# Reading mutations in a minibinder against the RNA-binding protein EIZ39_09855

The binder covers a surface on EIZ39_09855, an RNA-binding protein from Bacillota, where a short strand runs between two helices and lies beside a loop from later in the chain. This surface mixes hydrophobic side chains, exposed backbone and charged residues. The binder is a helical miniprotein of 93 residues.

Target sequence, possibly one domain of the protein: MSYEKVKQATQLTIGMKQTLKAVEQGMVKEVFVAKDADPKVTGKIALLCKEKNIPVEIVDSMKQLGKACGIEVGAATAAILIHE

Starting binder: SEEERILRRALRRVNRLARRIHLILEETEEDEEEEAKRRVSRIFRRLFRVYLAVRGSARRVFSRVKRKIRRIFQIYKGAIDEEVARRFRRALQ

Every structure and binding outcome here comes from computation, not from experiment. Each mutant is made from the running best and compared with it, beginning with the starting binder.

## 1. E3D and T28S

The binder's Glu3, in helix 1, has no lasting contact with the target. Its loop residue Thr28 hydrogen bonds through its backbone to the target's Lys17.

Predicted affinity stays about level, and neither mutation is kept. Asp3 also makes no stable contact, while Ser28 preserves the bond, as one might expect when the side chain does not supply it.

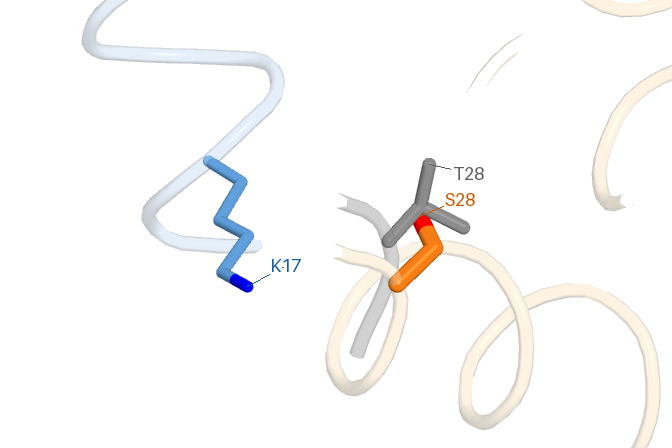
T28S beside the target's Lys17, with the old side chain in gray, the new one in orange and target residues in blue. Dashes in these pictures mark polar contacts in a single prediction; the discussion ignores those that don't recur across predictions.

## 2. R71N and Y76N

In binder helix 3, Arg71 hydrogen bonds to the backbone of the target's Val6, Ala9 and Cys69. Tyr76 grazes the target's Ile14 and Ile71.

Predicted affinity decreases sharply, and the mutant cannot be placed reliably on the target, so it is dropped. Asparagine probably lacks the reach to replace arginine's bonds, but losing the tyrosine ring could also contribute.

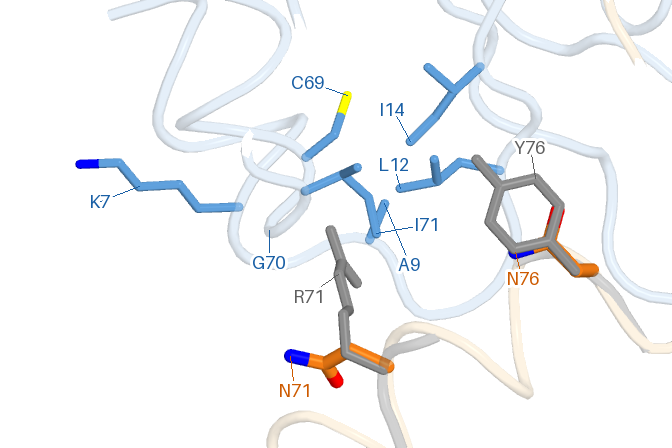
R71N and Y76N laid onto the earlier design's pose, near target residues including Ala9, Ile14, Cys69 and Ile71.

## 3. Q74E

Gln74, in binder helix 3, only brushes the target's Thr10.

There is no real change in predicted affinity, so the running best stands. Glu74 forms a hydrogen bond to the target's Gln11. Such a bond may gain little because both partners could otherwise bond to water.

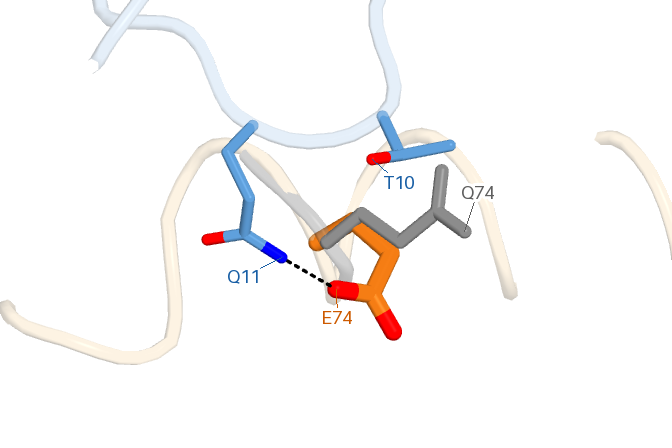
Q74E with the target's Thr10 and Gln11.

## 4. L25E and K68L

Leu25 in binder helix 1 lightly touches the target's Lys17 and Gln18. Lys68 in helix 3 hydrogen bonds to the backbone of the target's Gly70.

The pair leaves predicted affinity about where it was and is not adopted. Glu25 bonds to Gln18, and Leu68 trades the lysine's bond for packing against the target's Ile71. Both positions may be tolerant, or a gain may offset a loss.

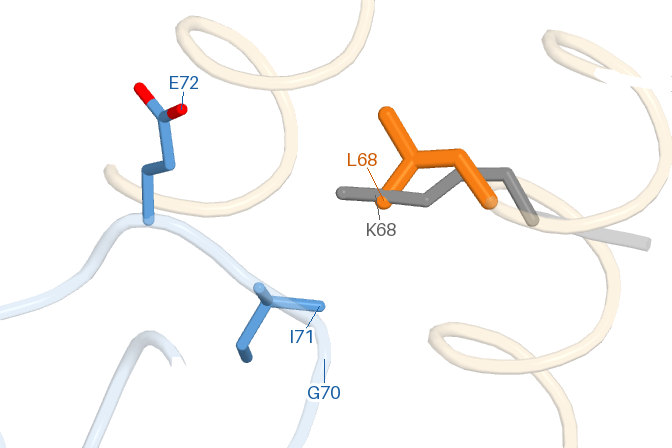
K68L with the target's Gly70, Ile71 and Glu72.

## 5. T28S

This mutant changes only the binder's Thr28, whose backbone bonds to the target's Lys17.

Predicted affinity is essentially unchanged, and threonine stays. Ser28 again keeps the bond, suggesting that threonine's methyl group adds little.

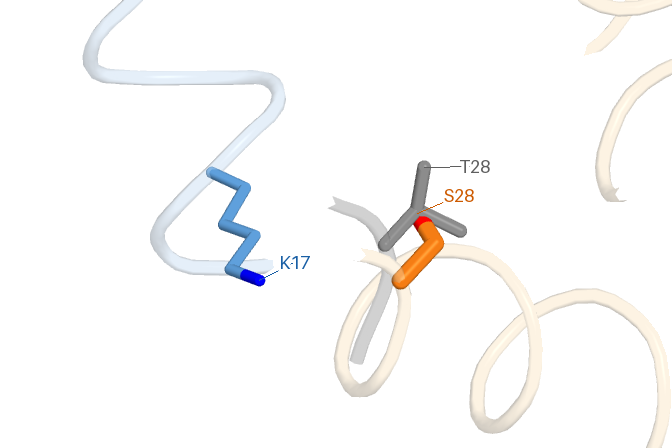
T28S on its own, next to the target's Lys17.

## 6. R19E and H22S

Both positions lie in binder helix 1 and rest against the target's Val73. Arg19 also hydrogen bonds to the backbone of the target's Glu72.

Predicted affinity decreases, and the mutant is discarded. Glu19 still meets Val73 but loses the bond, and Ser22 hardly reaches the valine. Elsewhere, the binder's Glu29 loses its salt bridge to the target's Lys17, while Arg71 gains packing against the target's Cys69. Thinner coverage of Val73 and a negative charge near Glu72 are both plausible causes.

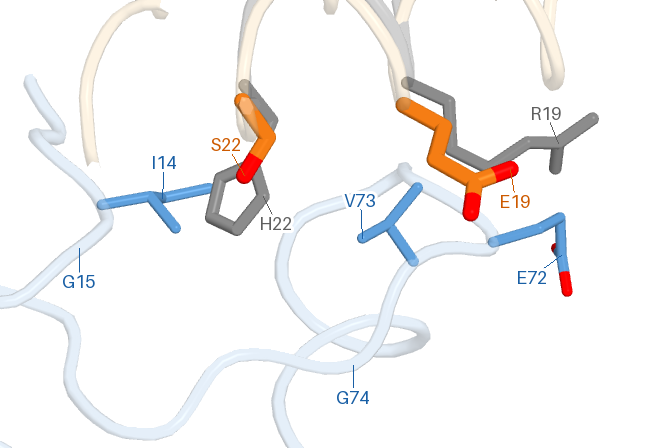
R19E and H22S facing the target's Ile14, Gly15, Glu72, Val73 and Gly74.

## 7. K68Y and I75M

In binder helix 3, Lys68 bonds to the backbone of the target's Gly70, and Ile75 sits against the target's Leu12 and Ile14.

The result is a decrease in predicted affinity, so neither is kept. Tyr68 maintains the bond, and Met75 retains the packing while also reaching the target's Cys69. Arg71 adds backbone partners at the target's Lys7 and Ala68, and His22 meets the target's Ala75, though Glu29 loses its salt bridge. These contacts do not readily explain the decline.

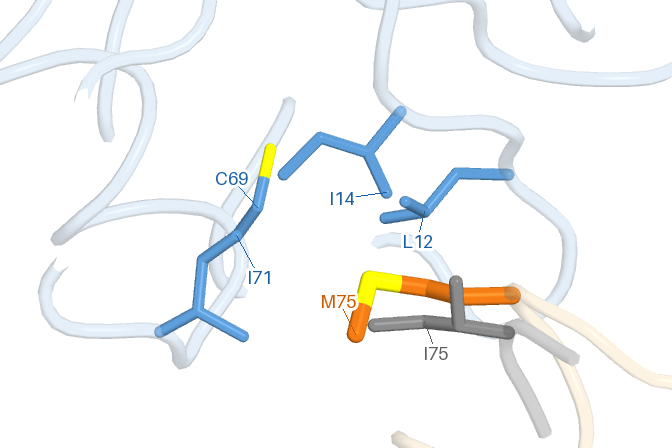
I75M among the target's Leu12, Ile14, Cys69 and Ile71.

## 8. H22F

His22, in binder helix 1, leans on the target's Val73.

Predicted affinity increases greatly, and this mutant becomes the running best. Phe22 keeps the Val73 contact and extends across the target's Ile14 and Gly15. Glycine has no side chain, leaving room for a flat ring to lie close to the backbone. The larger, nonpolar ring probably suits this hydrophobic patch better than histidine does.

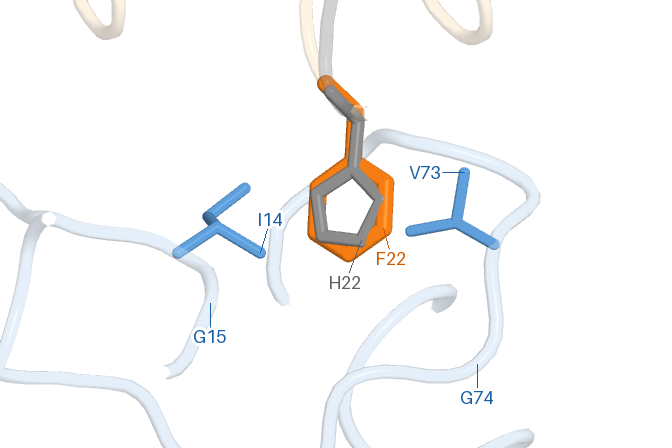
H22F with the target's Ile14, Gly15, Val73 and Gly74.

## 9. F22L

The binder's Phe22 spans the target's Ile14, Gly15 and Val73.

With leucine there, predicted affinity decreases steeply, so phenylalanine remains. Leu22 holds only Ile14, and the binder's Ile75 loses its packing against the target's Ile71. New contacts from Leu25 and Glu26 around the target's Lys17 and Gln18 do not compensate. Hydrophobicity alone seems insufficient: the patch apparently needs the breadth of the ring.

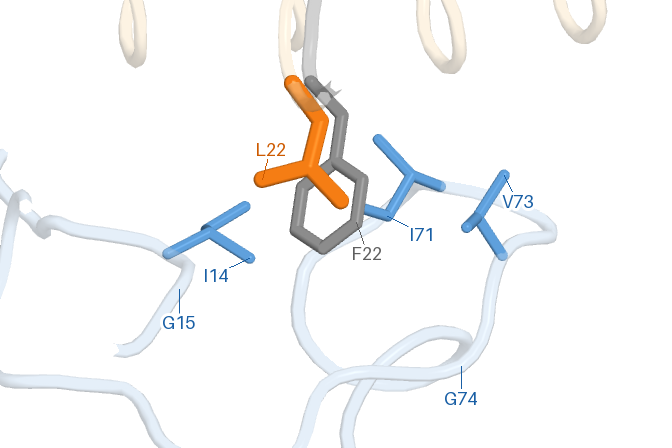
F22L with the target's Ile14, Gly15, Ile71, Val73 and Gly74.

## 10. E29Q

Glu29, in the binder loop after helix 1, forms a salt bridge with the target's Lys17.

Predicted affinity holds roughly steady, and the mutation is not carried forward. Gln29 only skims Lys17, and Leu25 loses its packing against the target's Gln18. The bridge appears dispensable, which makes its loss an unlikely explanation for mutants 6 and 7.

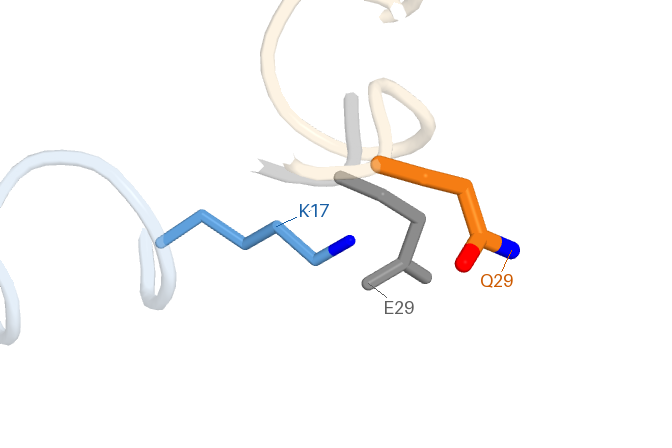
E29Q beside the target's Lys17.

## 11. T28W and I75Y

The backbone of the binder's Thr28 bonds to the target's Lys17. In helix 3, Ile75 nestles against the target's Leu12, Ile14 and Ile71.

A large decrease in predicted affinity rules this mutant out. Trp28 keeps the bond and adds packing against Lys17. Tyr75 still meets Leu12 and Ile14, but gives up Ile71 to contact the target's Cys69 and bond to its backbone. Meanwhile, the binder's Arg71 loses its bonds to Val6, Ala9 and Cys69. The bulky tyrosine may displace the arginine, although an effect of tryptophan cannot be excluded.

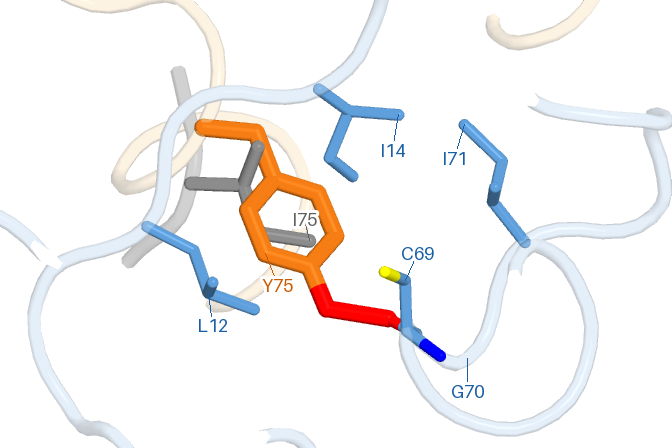
I75Y with the target's Leu12, Ile14, Cys69, Gly70 and Ile71.

## 12. E26P

Glu26, late in binder helix 1, lies against the target's Gly15 and Met16 and hydrogen bonds to the Met16 backbone.

Predicted affinity decreases heavily, with no dependable binding arrangement, and glutamate is retained. Its carboxylate is well suited to the free backbone NH groups at the start of the target's helix. Proline cannot cap them that way and may also distort the binder's own helix.

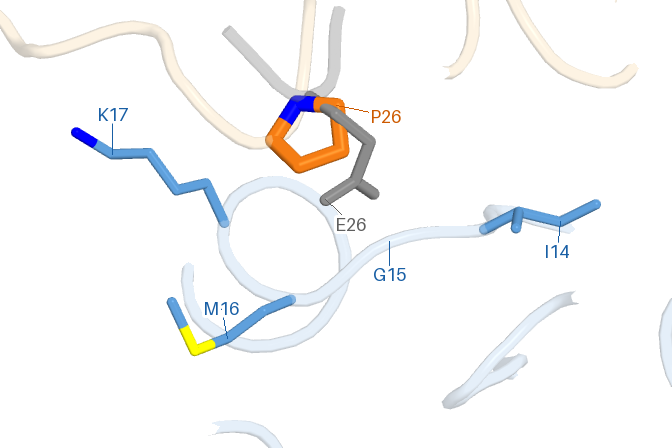
E26P near the target's Ile14, Gly15, Met16 and Lys17.

## 13. T28I

The binder's Thr28 contacts the target's Lys17 through a backbone hydrogen bond.

Little happens to predicted affinity, and the running best is unchanged. Isoleucine keeps the bond, as serine and tryptophan do, so this contact seems indifferent to the side chain.

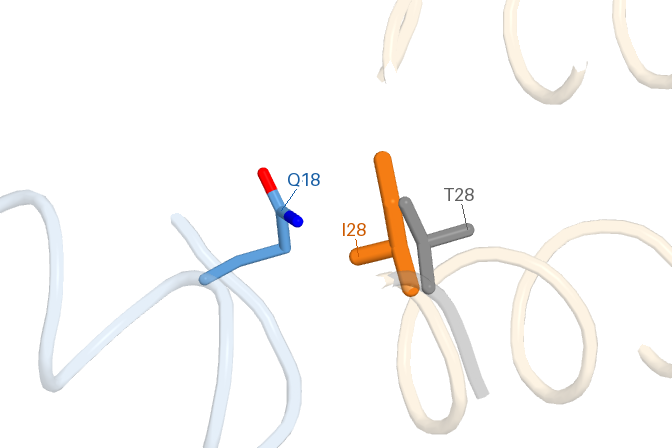
T28I near the target's Gln18.

## 14. Q74N and A79V

Gln74 in binder helix 3 makes glancing contact with the target's Thr10. Ala79, in the following loop, has no consistent partner on the target.

Predicted affinity increases, and both mutations enter the running best. Asn74 brushes the target's Thr10 and Gln11, and Val79 just reaches Gln18. The binder also gains hydrogen bonds from the Glu26 backbone to the target's Lys17 and from Arg71 to the target's Ala68 backbone. The benefit may come from a subtly better seating, but it cannot be assigned to either mutation.

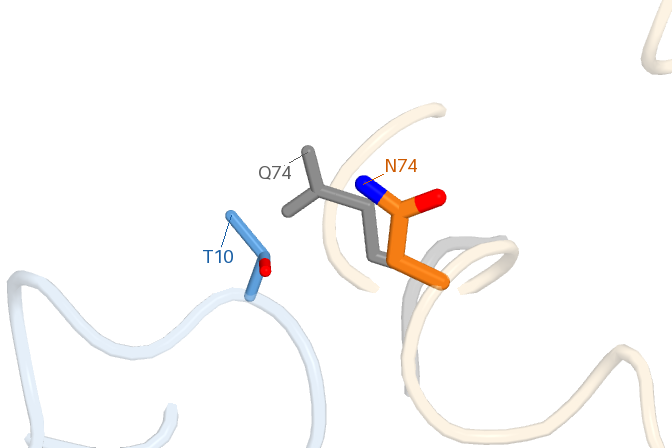
Q74N beside the target's Thr10.

## 15. E33L and K68N

Glu33 in binder helix 2 forms a salt bridge with the target's Lys21. Lys68 in helix 3 bonds to the backbone of the target's Gly70.

This time predicted affinity decreases, and the pair is set aside. Leu33 scarcely meets Lys21, Asn68 has no lasting contact, and the binder's Asn15 loses its packing against the target's Glu72. Mutant 4 gives up the Gly70 bond without a net cost, hinting that the salt bridge matters more, though leucine there supplies packing that asparagine lacks.

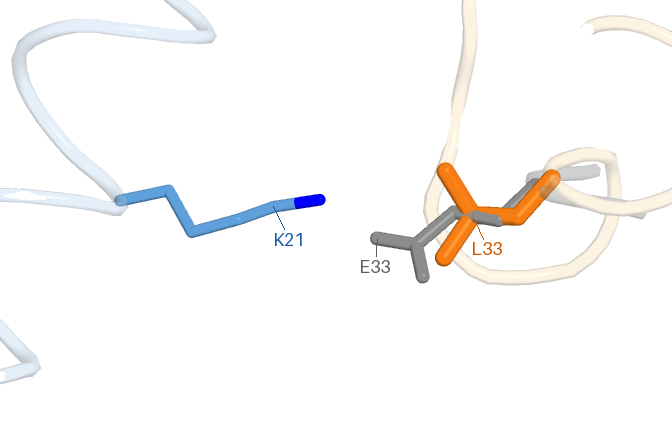
E33L facing the target's Lys21.

## 16. E29F and E33A

The binder's Glu29 and Glu33 form salt bridges with the target's Lys17 and Lys21, respectively.

Predicted affinity decreases, leaving the running best in place. Phe29 only grazes Lys17 and Ala33 loses contact, although Ile75 gains packing against the target's Ile14. Since E29Q is tolerated, suspicion again falls on losing Glu33. That mutation is never tested alone, however, and phenylalanine may carry its own cost.

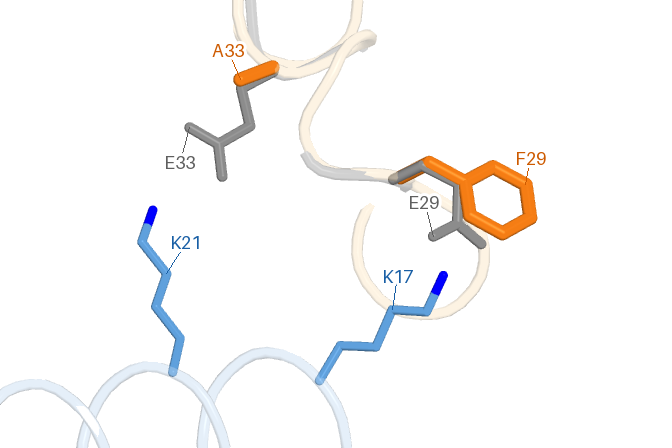
E29F and E33A opposite the target's Lys17 and Lys21.

## The best design

Mutant 14 is the overall best, carrying H22F, Q74N and A79V. Its predicted affinity is far higher than the starting binder's, and its interface is modelled with confidence.

Final binder: SEEERILRRALRRVNRLARRIFLILEETEEDEEEEAKRRVSRIFRRLFRVYLAVRGSARRVFSRVKRKIRRIFNIYKGVIDEEVARRFRRALQ

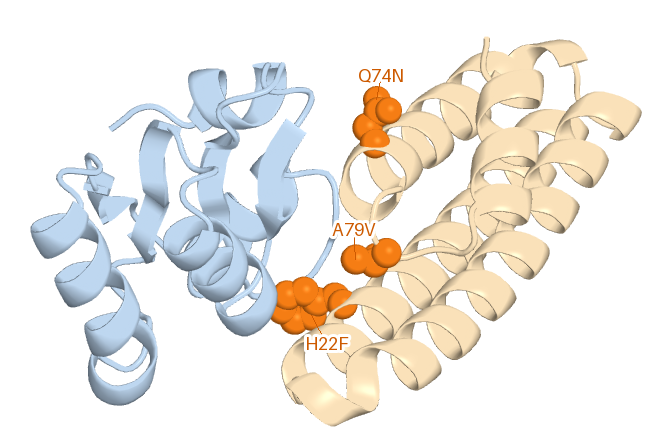
The final complex, with the target in pale blue, the binder in pale orange and side chains that differ from the start as orange spheres.

## What this target wants from a binder

The predictions most clearly favor a broad, nonpolar ring at binder position 22, covering the target's Ile14, Gly15 and Val73. Phenylalanine does much better than histidine or leucine. They also favor keeping glutamate at 26, where it bonds to the target's Met16 backbone, and avoiding proline there.

On the evidence of paired mutations, the predictions favor a long hydrogen bond donor, Arg71, for the backbone around the target's Val6, Ala9, Ala68 and Cys69. Beside it, Ile75 and Tyr76 cover the target's Leu12, Ile14 and Ile71, and mutants with methionine or tyrosine at 75 fare worse. With the same caution, keep Arg19 against the target's Val73 and an acidic residue at 33 opposite Lys21, and take Asn74 and Val79 together.

Binder positions 28 and 29 look more forgiving, accepting serine or isoleucine and glutamine, respectively. Avoid chasing extra contacts for their own sake: a new bond at position 74 leaves predicted affinity flat, and one at 75 coincides with the loss of Arg71's backbone bonds.